Q: A binder for the bacterial phosphomannomutase CpsG has to cover exposed hydrophobic side chains on a helical surface while accommodating the charges and loop backbone around them. What chemistry suits such a site?

The target sequence is: MAILTAVSCLTKKGQFIEGYYIVGLLAEAFLEKNPGAKIIHDPRLSWNTIDVVTAAGGTPVMSKTGHAFIKERMRKEDAIYGGEMSAHHYFRDFAYCDSGMIPWLLVAELVCLKGKTLGELVRDRMAAFPASGEINRKLAHPVEAINRVEQHFSREVLAVDRTDGISMTFADWRFNLRSSNTEPVVRLNVESRGDVQVMVIHTQEILSILTS

The starting minibinder is: MIDAERVIREFVRELRRRPKLLDKLSVDQLVEILSFFYEQALREEMKPGETSEEEISERVADFEEEAREALEELKRRHSGGGGPDPLFDDDDDD

Predicted complex (target, then binder):
Amino acid sequence: MAILTAVSCLTKKGQFIEGYYIVGLLAEAFLEKNPGAKIIHDPRLSWNTIDVVTAAGGTPVMSKTGHAFIKERMRKEDAIYGGEMSAHHYFRDFAYCDSGMIPWLLVAELVCLKGKTLGELVRDRMAAFPASGEINRKLAHPVEAINRVEQHFSREVLAVDRTDGISMTFADWRFNLRSSNTEPVVRLNVESRGDVQVMVIHTQEILSILTS
Amino acid sequence: MIDAERVIREFVRELRRRPKLLDKLSVDQLVEILSFFYEQALREEMKPGETSEEEISERVADFEEEAREALEELKRRHSGGGGPDPLFDDDDDD
Repeated sequence: MAILTAVSCLTKKGQFIEGYYIVGLLAEAFLEKNPGAKIIHDPRLSWNTIDVVTAAGGTPVMSKTGHAFIKERMRKEDAIYGGEMSAHHYFRDFAYCDSGMIPWLLVAELVCLKGKTLGELVRDRMAAFPASGEINRKLAHPVEAINRVEQHFSREVLAVDRTDGISMTFADWRFNLRSSNTEPVVRLNVESRGDVQVMVIHTQEILSILTS
Repeated sequence: MIDAERVIREFVRELRRRPKLLDKLSVDQLVEILSFFYEQALREEMKPGETSEEEISERVADFEEEAREALEELKRRHSGGGGPDPLFDDDDDD
């Protein structure tokens, strides 16, 4: 604990906490008060949210990203909460409005309940499911680059999902890769199970293929 | 752009309504939570490459200092026994 804190201080910039982990914390906080509820989450980074929701007795439901898609899916499923890694949070009981105060109060209650600081809670989740965060690359031919990545992993992949771009799942890691509709930009998100080096190595591998 | 002073005022207002939460969490814990969400919101409003990591760190540090001051004042009024009722002090603004 002290060693990890010292390393964070030595990086000078501190360690940015991805919104992905906040979605998990908020989902857990909602499930403390709403046993068995459904939680809408996005497909870019999913394993931490699924793990937290399932462990809390809830039902995780994946939706395509975007305000309209998430609200529509929440209504269909009667989901109590929906969250995106982009810091958009949707609450059934507040007309699906993003409210700045609701997330903070729920996390505060969770911190009290768990007896851990917020930093300790986030660190535990980051260690369990290391994630790259969203990495953007400007490319001359984004679609061709994505196809190269898909072809490269086609023999090894265990599952493919196309809810939003392409997601490919392996035994201990997965990624989501999508292109921008308006810019020649590819967006990459990678996560692993319990091993930050698996996440880092595959992130570097994919970035190399994208730029080849 | 997210308004740090407004965010702090709203958080303080909501905490006044929740004395058990205010009793159970230290100022350090509350600043950590509020700063965590402030930084996330700040980064989501900024386009990649438009704001340096140093500028973000400076804004977060300034936010933390202001948040800490406000929360320490709230704690003093709450635990002082004879202080003004937080719910009525802010709601009587004319």

A: Each trial mutates the running best and is compared with it. All structures and binding outcomes here are predicted, and none is measured.

Q: Trial 1 changes the binder's K to V at position 24 and R to F at position 43. K24 rests on the target's C112, and R43 on its F16. What happens?

A: The predicted loss is large, and no reliable pose emerges. Both mutations trade a flexible, charged side chain for a stiffer hydrophobic one, but either could be responsible.

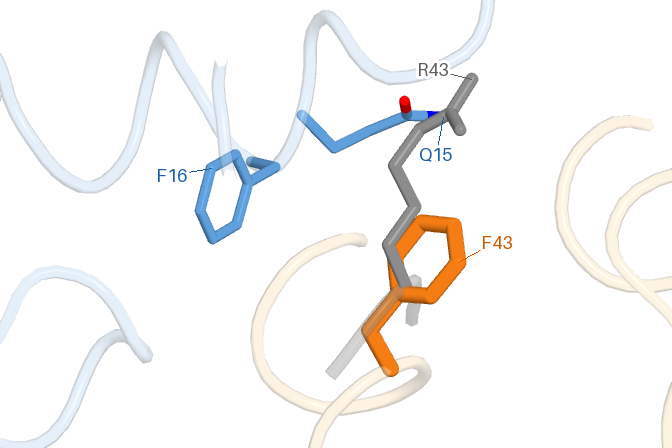
R to F at position 43 near target Q15 and F16, with the old side chain gray, the new one orange and target residues blue. The close-ups each come from a single predicted structure, whose polar contacts are dashed; a bond that most other predictions lack is treated as absent in the text.

Q: Trial 2 makes R to L at position 18 and F to K at position 36. R18 lies against target L105, and F36 against I17, I22 and L118.

A: It scores far below the start, with no dependable placement. Lysine would bring a charge among hydrophobic side chains, a plausible cost, though position 18 may matter too.

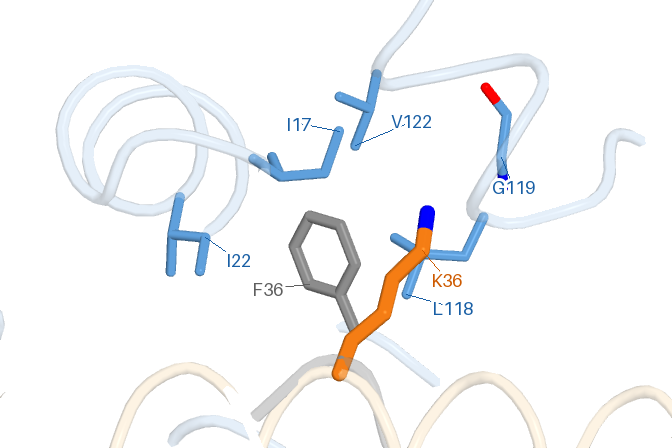
F to K at position 36, overlaid on the earlier pose, near target I17, I22 and L118.

Q: Trial 3 combines V to Y at position 7, E to M at position 32 and P to L at position 48. V7 has no consistent contact, P48 grazes target N136, and E32 hydrogen-bonds to the backbone of target L118 and G119.

A: Another large predicted loss leaves the binder without a trustworthy pose. Methionine cannot replace glutamate's hydrogen bonds, which may contribute.

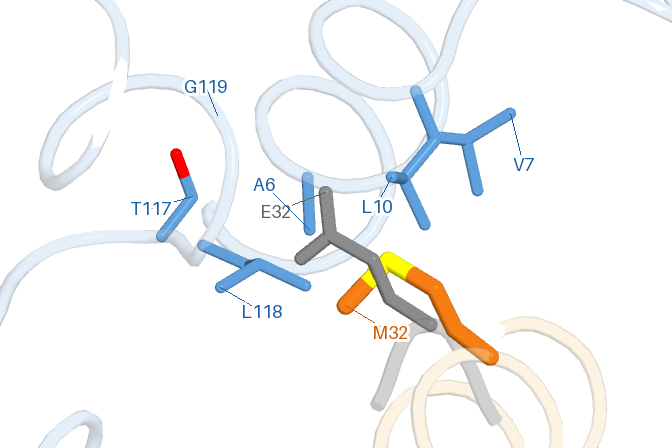
E to M at position 32, near target T117, L118 and G119.

Q: Trial 4 has I to V at position 33 and R to L at position 43. I33 touches target V107, A108, V111 and L118, while R43 touches F16.

A: This scores above the start and becomes the running best. V33 keeps only V107, and L43 stays on F16. Binder F11 gains target L105, and binder Q29 gains V111. The smaller valine may let the helices settle, or leucine may suit the aromatic ring better.

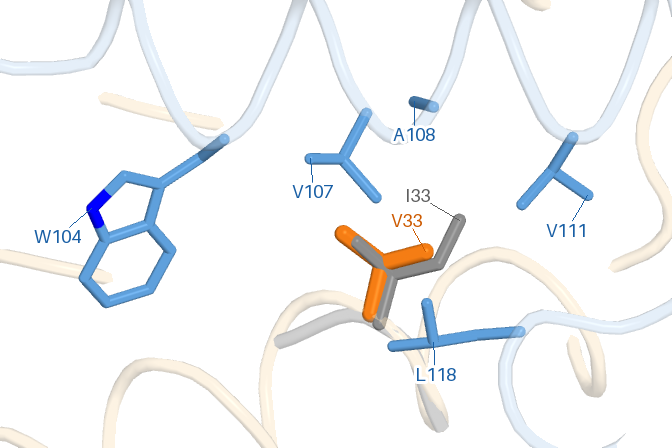
I to V at position 33, among target W104, V107, A108, V111 and L118.

Q: Trial 5 tries L to Y at position 21 and I to V at position 56. L21 nestles against target A108, E109 and C112; I56 has no regular partner.

A: The pair falls far below the running best. Y21 only brushes E109, and V56 stays clear of the target. The ring probably fits poorly where leucine sat.

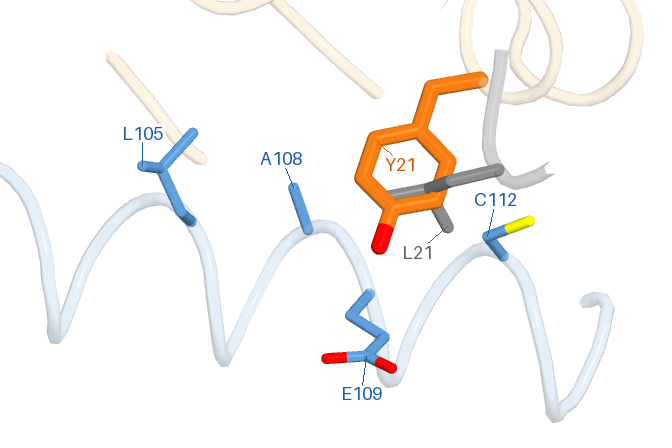
L to Y at position 21, beside target A108, E109 and C112.

Q: Trial 6 makes F to I at position 37 and E to N at position 39. F37 covers target P103, W104 and V107; E39 now lacks a stable contact.

A: It is a predicted loss. The pose moves, I37 meets M101 and W104, and N39 skims F16. Binder V7 and F11 leave W104, and binder L21 leaves C112. A branched side chain may be a poor substitute for a flat ring here.

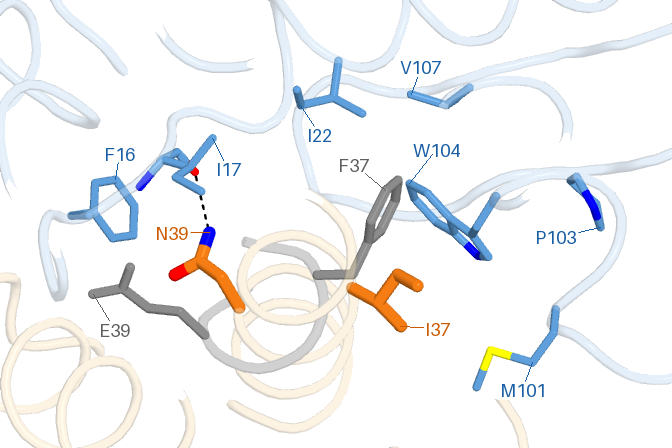
F to I at position 37 and E to N at position 39, near target F16, M101, W104 and V107.

Q: In trial 7 come F to L at position 11 and R to Y at position 18. F11 spans target M101, W104 and L105, and R18 touches L105.

A: The design scores far below the running best and has no credible pose. Leucine may cover less of this patch, though the tyrosine could equally be at fault.

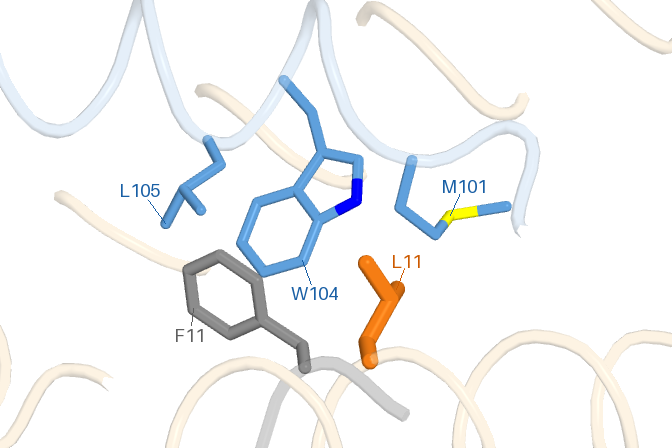
F to L at position 11, near target M101, W104 and L105.

Q: Trial 8 brings F to A at position 36, F to Y at position 37 and Q to N at position 40. F36 contacts target I17, I22 and L118, and F37 contacts P103, W104 and V107. Q40 lightly touches F16, I17, G19 and A87.

A: A predicted gain carries all three forward. A36 and Y37 both meet W104, and Y37 also reaches M101. N40 leans on F16 and hydrogen-bonds to the backbone of I17 and G19. Binder V33 joins W104 as V7 and F11 leave it, and binder R18 forms a salt bridge with E109. Removing bulk may let the short amide reach the loop, but no mutation is tested alone.

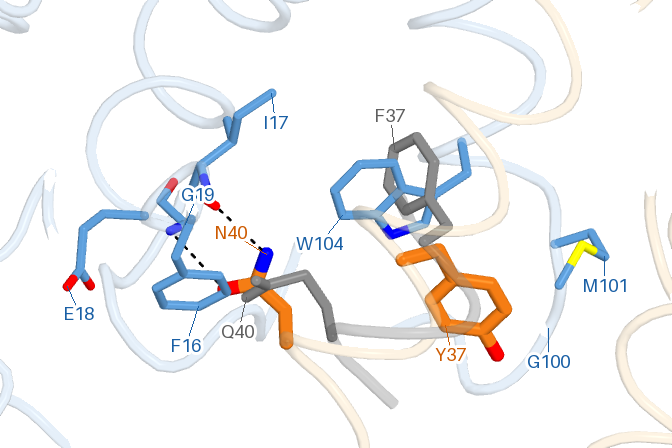
Q to N at position 40 and F to Y at position 37, near target I17, G19, M101 and W104.

Q: Trial 9 pairs E to V at position 32 with S to Q at position 57. E32 still bonds to the backbone of target L118 and G119; S57 has no steady partner.

A: The result is a large predicted loss, with the pose unresolved. Like methionine, valine has no side-chain oxygen, so the shared failure suggests that those hydrogen bonds matter.

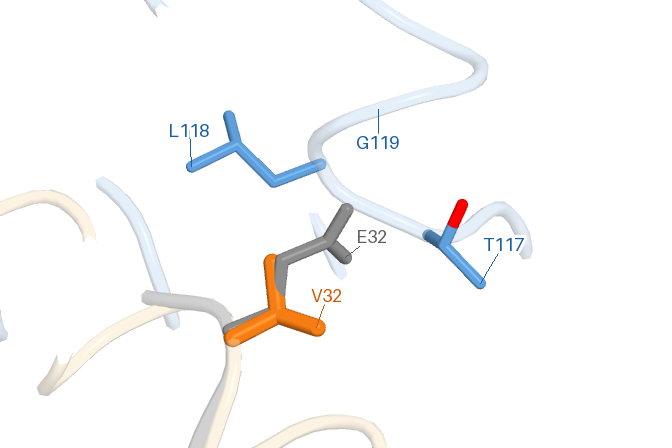
E to V at position 32, overlaid on the earlier pose, near target T117, L118 and G119.

Q: Trial 10 makes K to H at position 20 and S to R at position 57. Neither old residue touches the target consistently.

A: It scores above the running best and replaces it. H20 rests on target E109 and hydrogen-bonds to it, while binder R18 gives up its salt bridge there. R57 lies along target K12, presumably using its hydrocarbon stem, since both are positive. Either new contact could explain the gain.

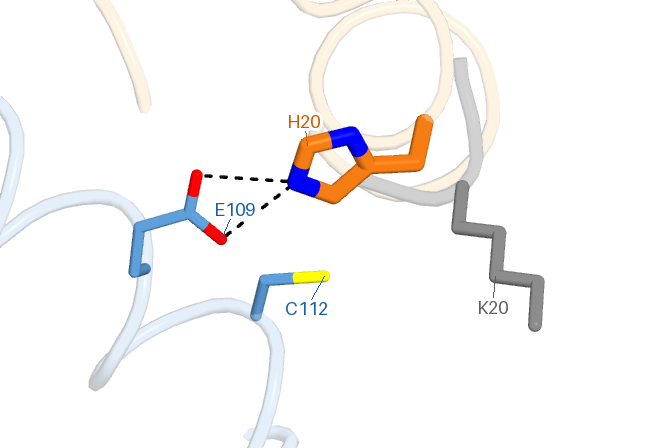
K to H at position 20, near target E109 and C112.

Q: Trial 11 has N to T at position 40 and P to E at position 48. N40 holds the backbone of target I17 and G19, and P48 now sits on N136 and V185.

A: The prediction is a loss. T40 touches W104 instead, perhaps too short to bond to the loop. E48 forms a salt bridge with target R187 but approaches the like-charged E183, which may offset it.

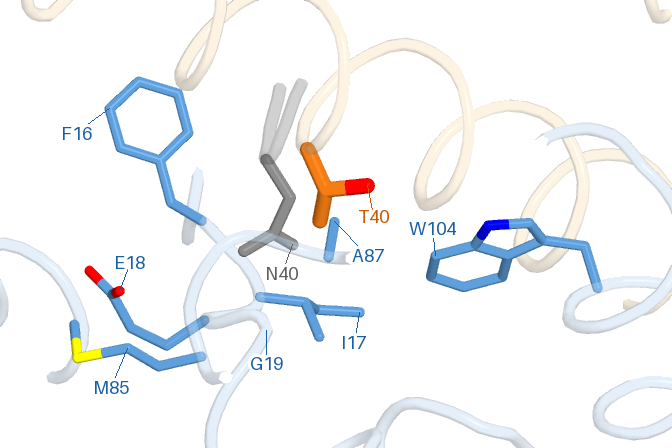
N to T at position 40, near target I17, G19 and W104.

Q: Trial 12 makes E to Q at position 14 and E to S at position 64. E14 lies on target L105, and E64 has no lasting contact.

A: This lands far below the running best. Q14 keeps L105 and S64 grazes target G14, but the pose changes, with binder V33 leaving W104 and L118. The mutated residues' own contacts do not explain so large a drop.

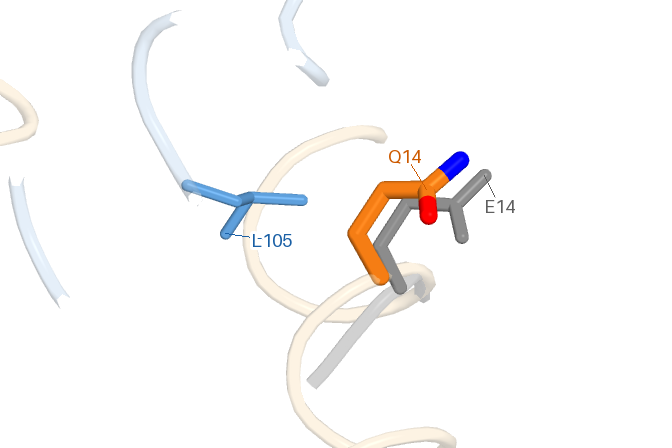
E to Q at position 14 beside target L105, with the old binder overlaid on the new pose.

Q: Trial 13 joins R to S at position 18 with N to T at position 40. R18 now just brushes target L105 and E109, while N40 bonds to the I17 and G19 backbone.

A: It scores below the running best. S18 has no steady contact, and T40 again trades the loop for W104. Two losses sharing threonine point toward the value of asparagine's amide, without isolating it.

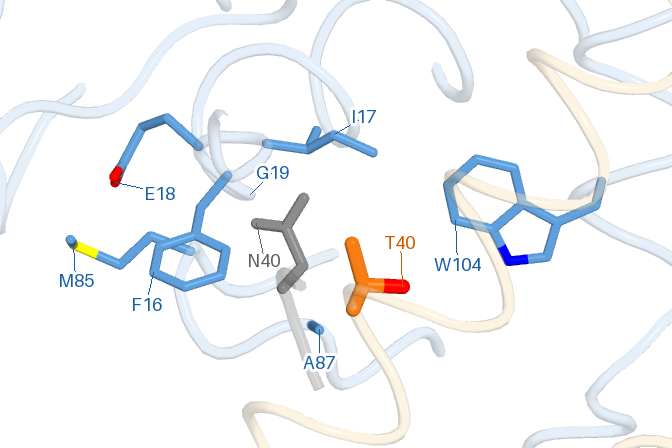
N to T at position 40, with target F16, I17, G19 and W104.

Q: Trial 14 combines L to Y at position 21, P to E at position 48 and I to E at position 56. L21 touches target A108, E109 and C112, P48 touches N136 and V185, and I56 has no regular partner.

A: The predicted loss is large. Y21 hydrogen-bonds to E109 and the L105 backbone, and E56 forms a salt bridge with K12. However, Y21 misses C112, E48 loses contact, and binder V33 leaves W104. The added polar bonds apparently cannot repay the lost packing.

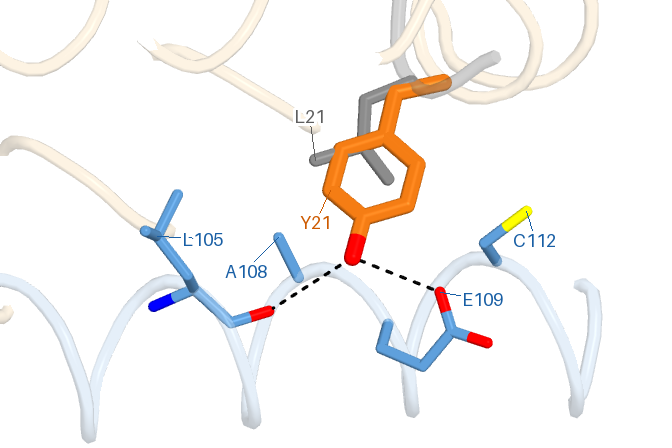
L to Y at position 21, near target L105, A108, E109 and C112.

Q: Trial 15 tries L to I at position 21 and M to T at position 46. L21 has those same partners, and M46 has no stable one.

A: It comes in below the running best. I21 keeps A108, E109 and C112, and T46 stays unengaged, yet the pose shifts and binder N40 loses its backbone bonds. Branching nearer the backbone at position 21 may alter how the binder sits.

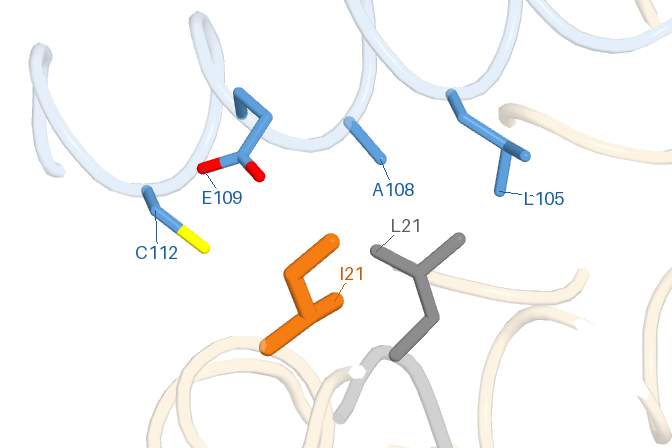
L to I at position 21, against target A108, E109 and C112.

Q: Trial 16 makes H to F at position 20 and A to S at position 36. H20 hydrogen-bonds to target E109, and A36 touches W104.

A: Together they give a predicted loss. F20 cannot make that bond and rests on C112. S36 keeps W104 but puts a hydroxyl in hydrophobic surroundings. Either change could be costly.

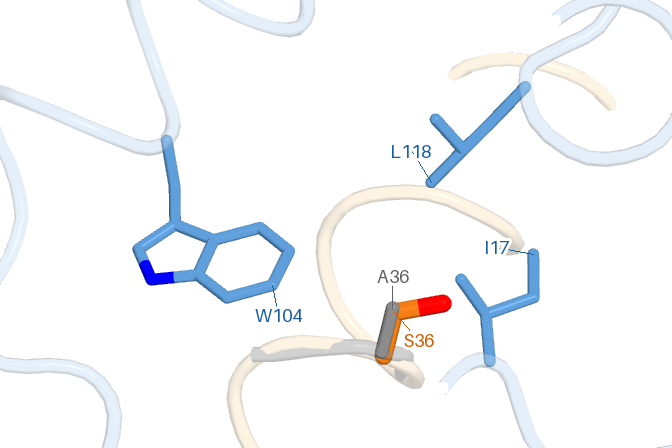
A to S at position 36, near target I17, W104 and L118.

Q: Trial 17 has V to L at position 33, A to F at position 36 and E to L at position 53. V33 contacts target W104, V107, A108 and L118, A36 contacts W104, and E53 contacts C9.

A: The variant scores far below the running best. L33 loses W104, F36 meets E18, W104 and L118, and L53 moves to T11 and K12. The binder shifts, breaking its N40 bond to target I17. Added bulk may hold the helix away from the loop.

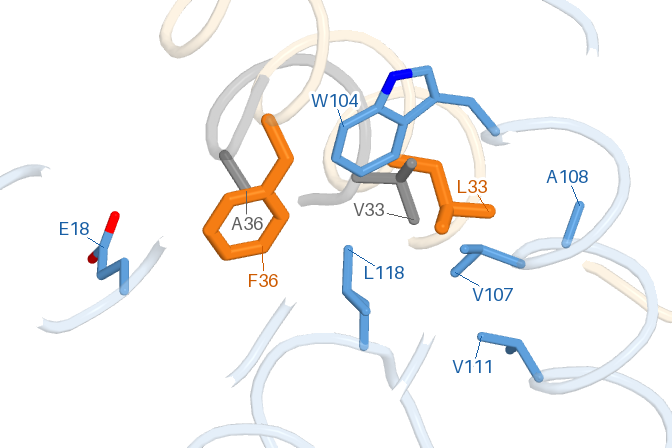
V to L at position 33 and A to F at position 36, near target E18, W104, V107 and L118.

Q: Which design is best overall?

A: The trial 10 design, which also carries the mutations of trials 4 and 8. It scores far above the start, with a confidently predicted interface.

Its sequence is: MIDAERVIREFVRELRRRPHLLDKLSVDQLVEVLSAYYENALLEEMKPGETSEEEIRERVADFEEEAREALEELKRRHSGGGGPDPLFDDDDDD

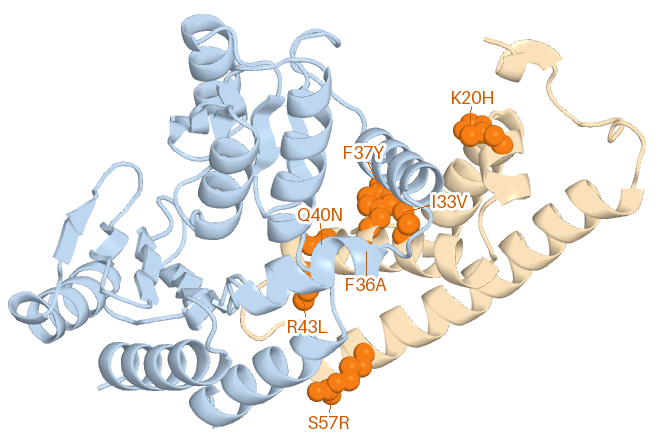
The final complex, with the target pale blue, the binder pale orange and side chains that differ from the start as orange spheres.

Q: What does this target want from a binder?

A: The predictions favor close hydrophobic packing along the target helix from M101 to C112. On the binder, that means aromatic rings at positions 11 and 37, leucine at 21, and small nonpolar residues at 33 and 36 against target W104. Around this core they favor binder E32 bonding to the L118 and G119 backbone, N40 bonding to the I17 and G19 backbone, and H20 bonding to E109. Binder L43 on target F16 and R57 on K12 line the edge.

They disfavor tyrosine or isoleucine at 21, hydrophobic replacements at 32, threonine at 40, and renewed bulk at 33 and 36. Since mutations always came in groups, each single-position preference remains an inference.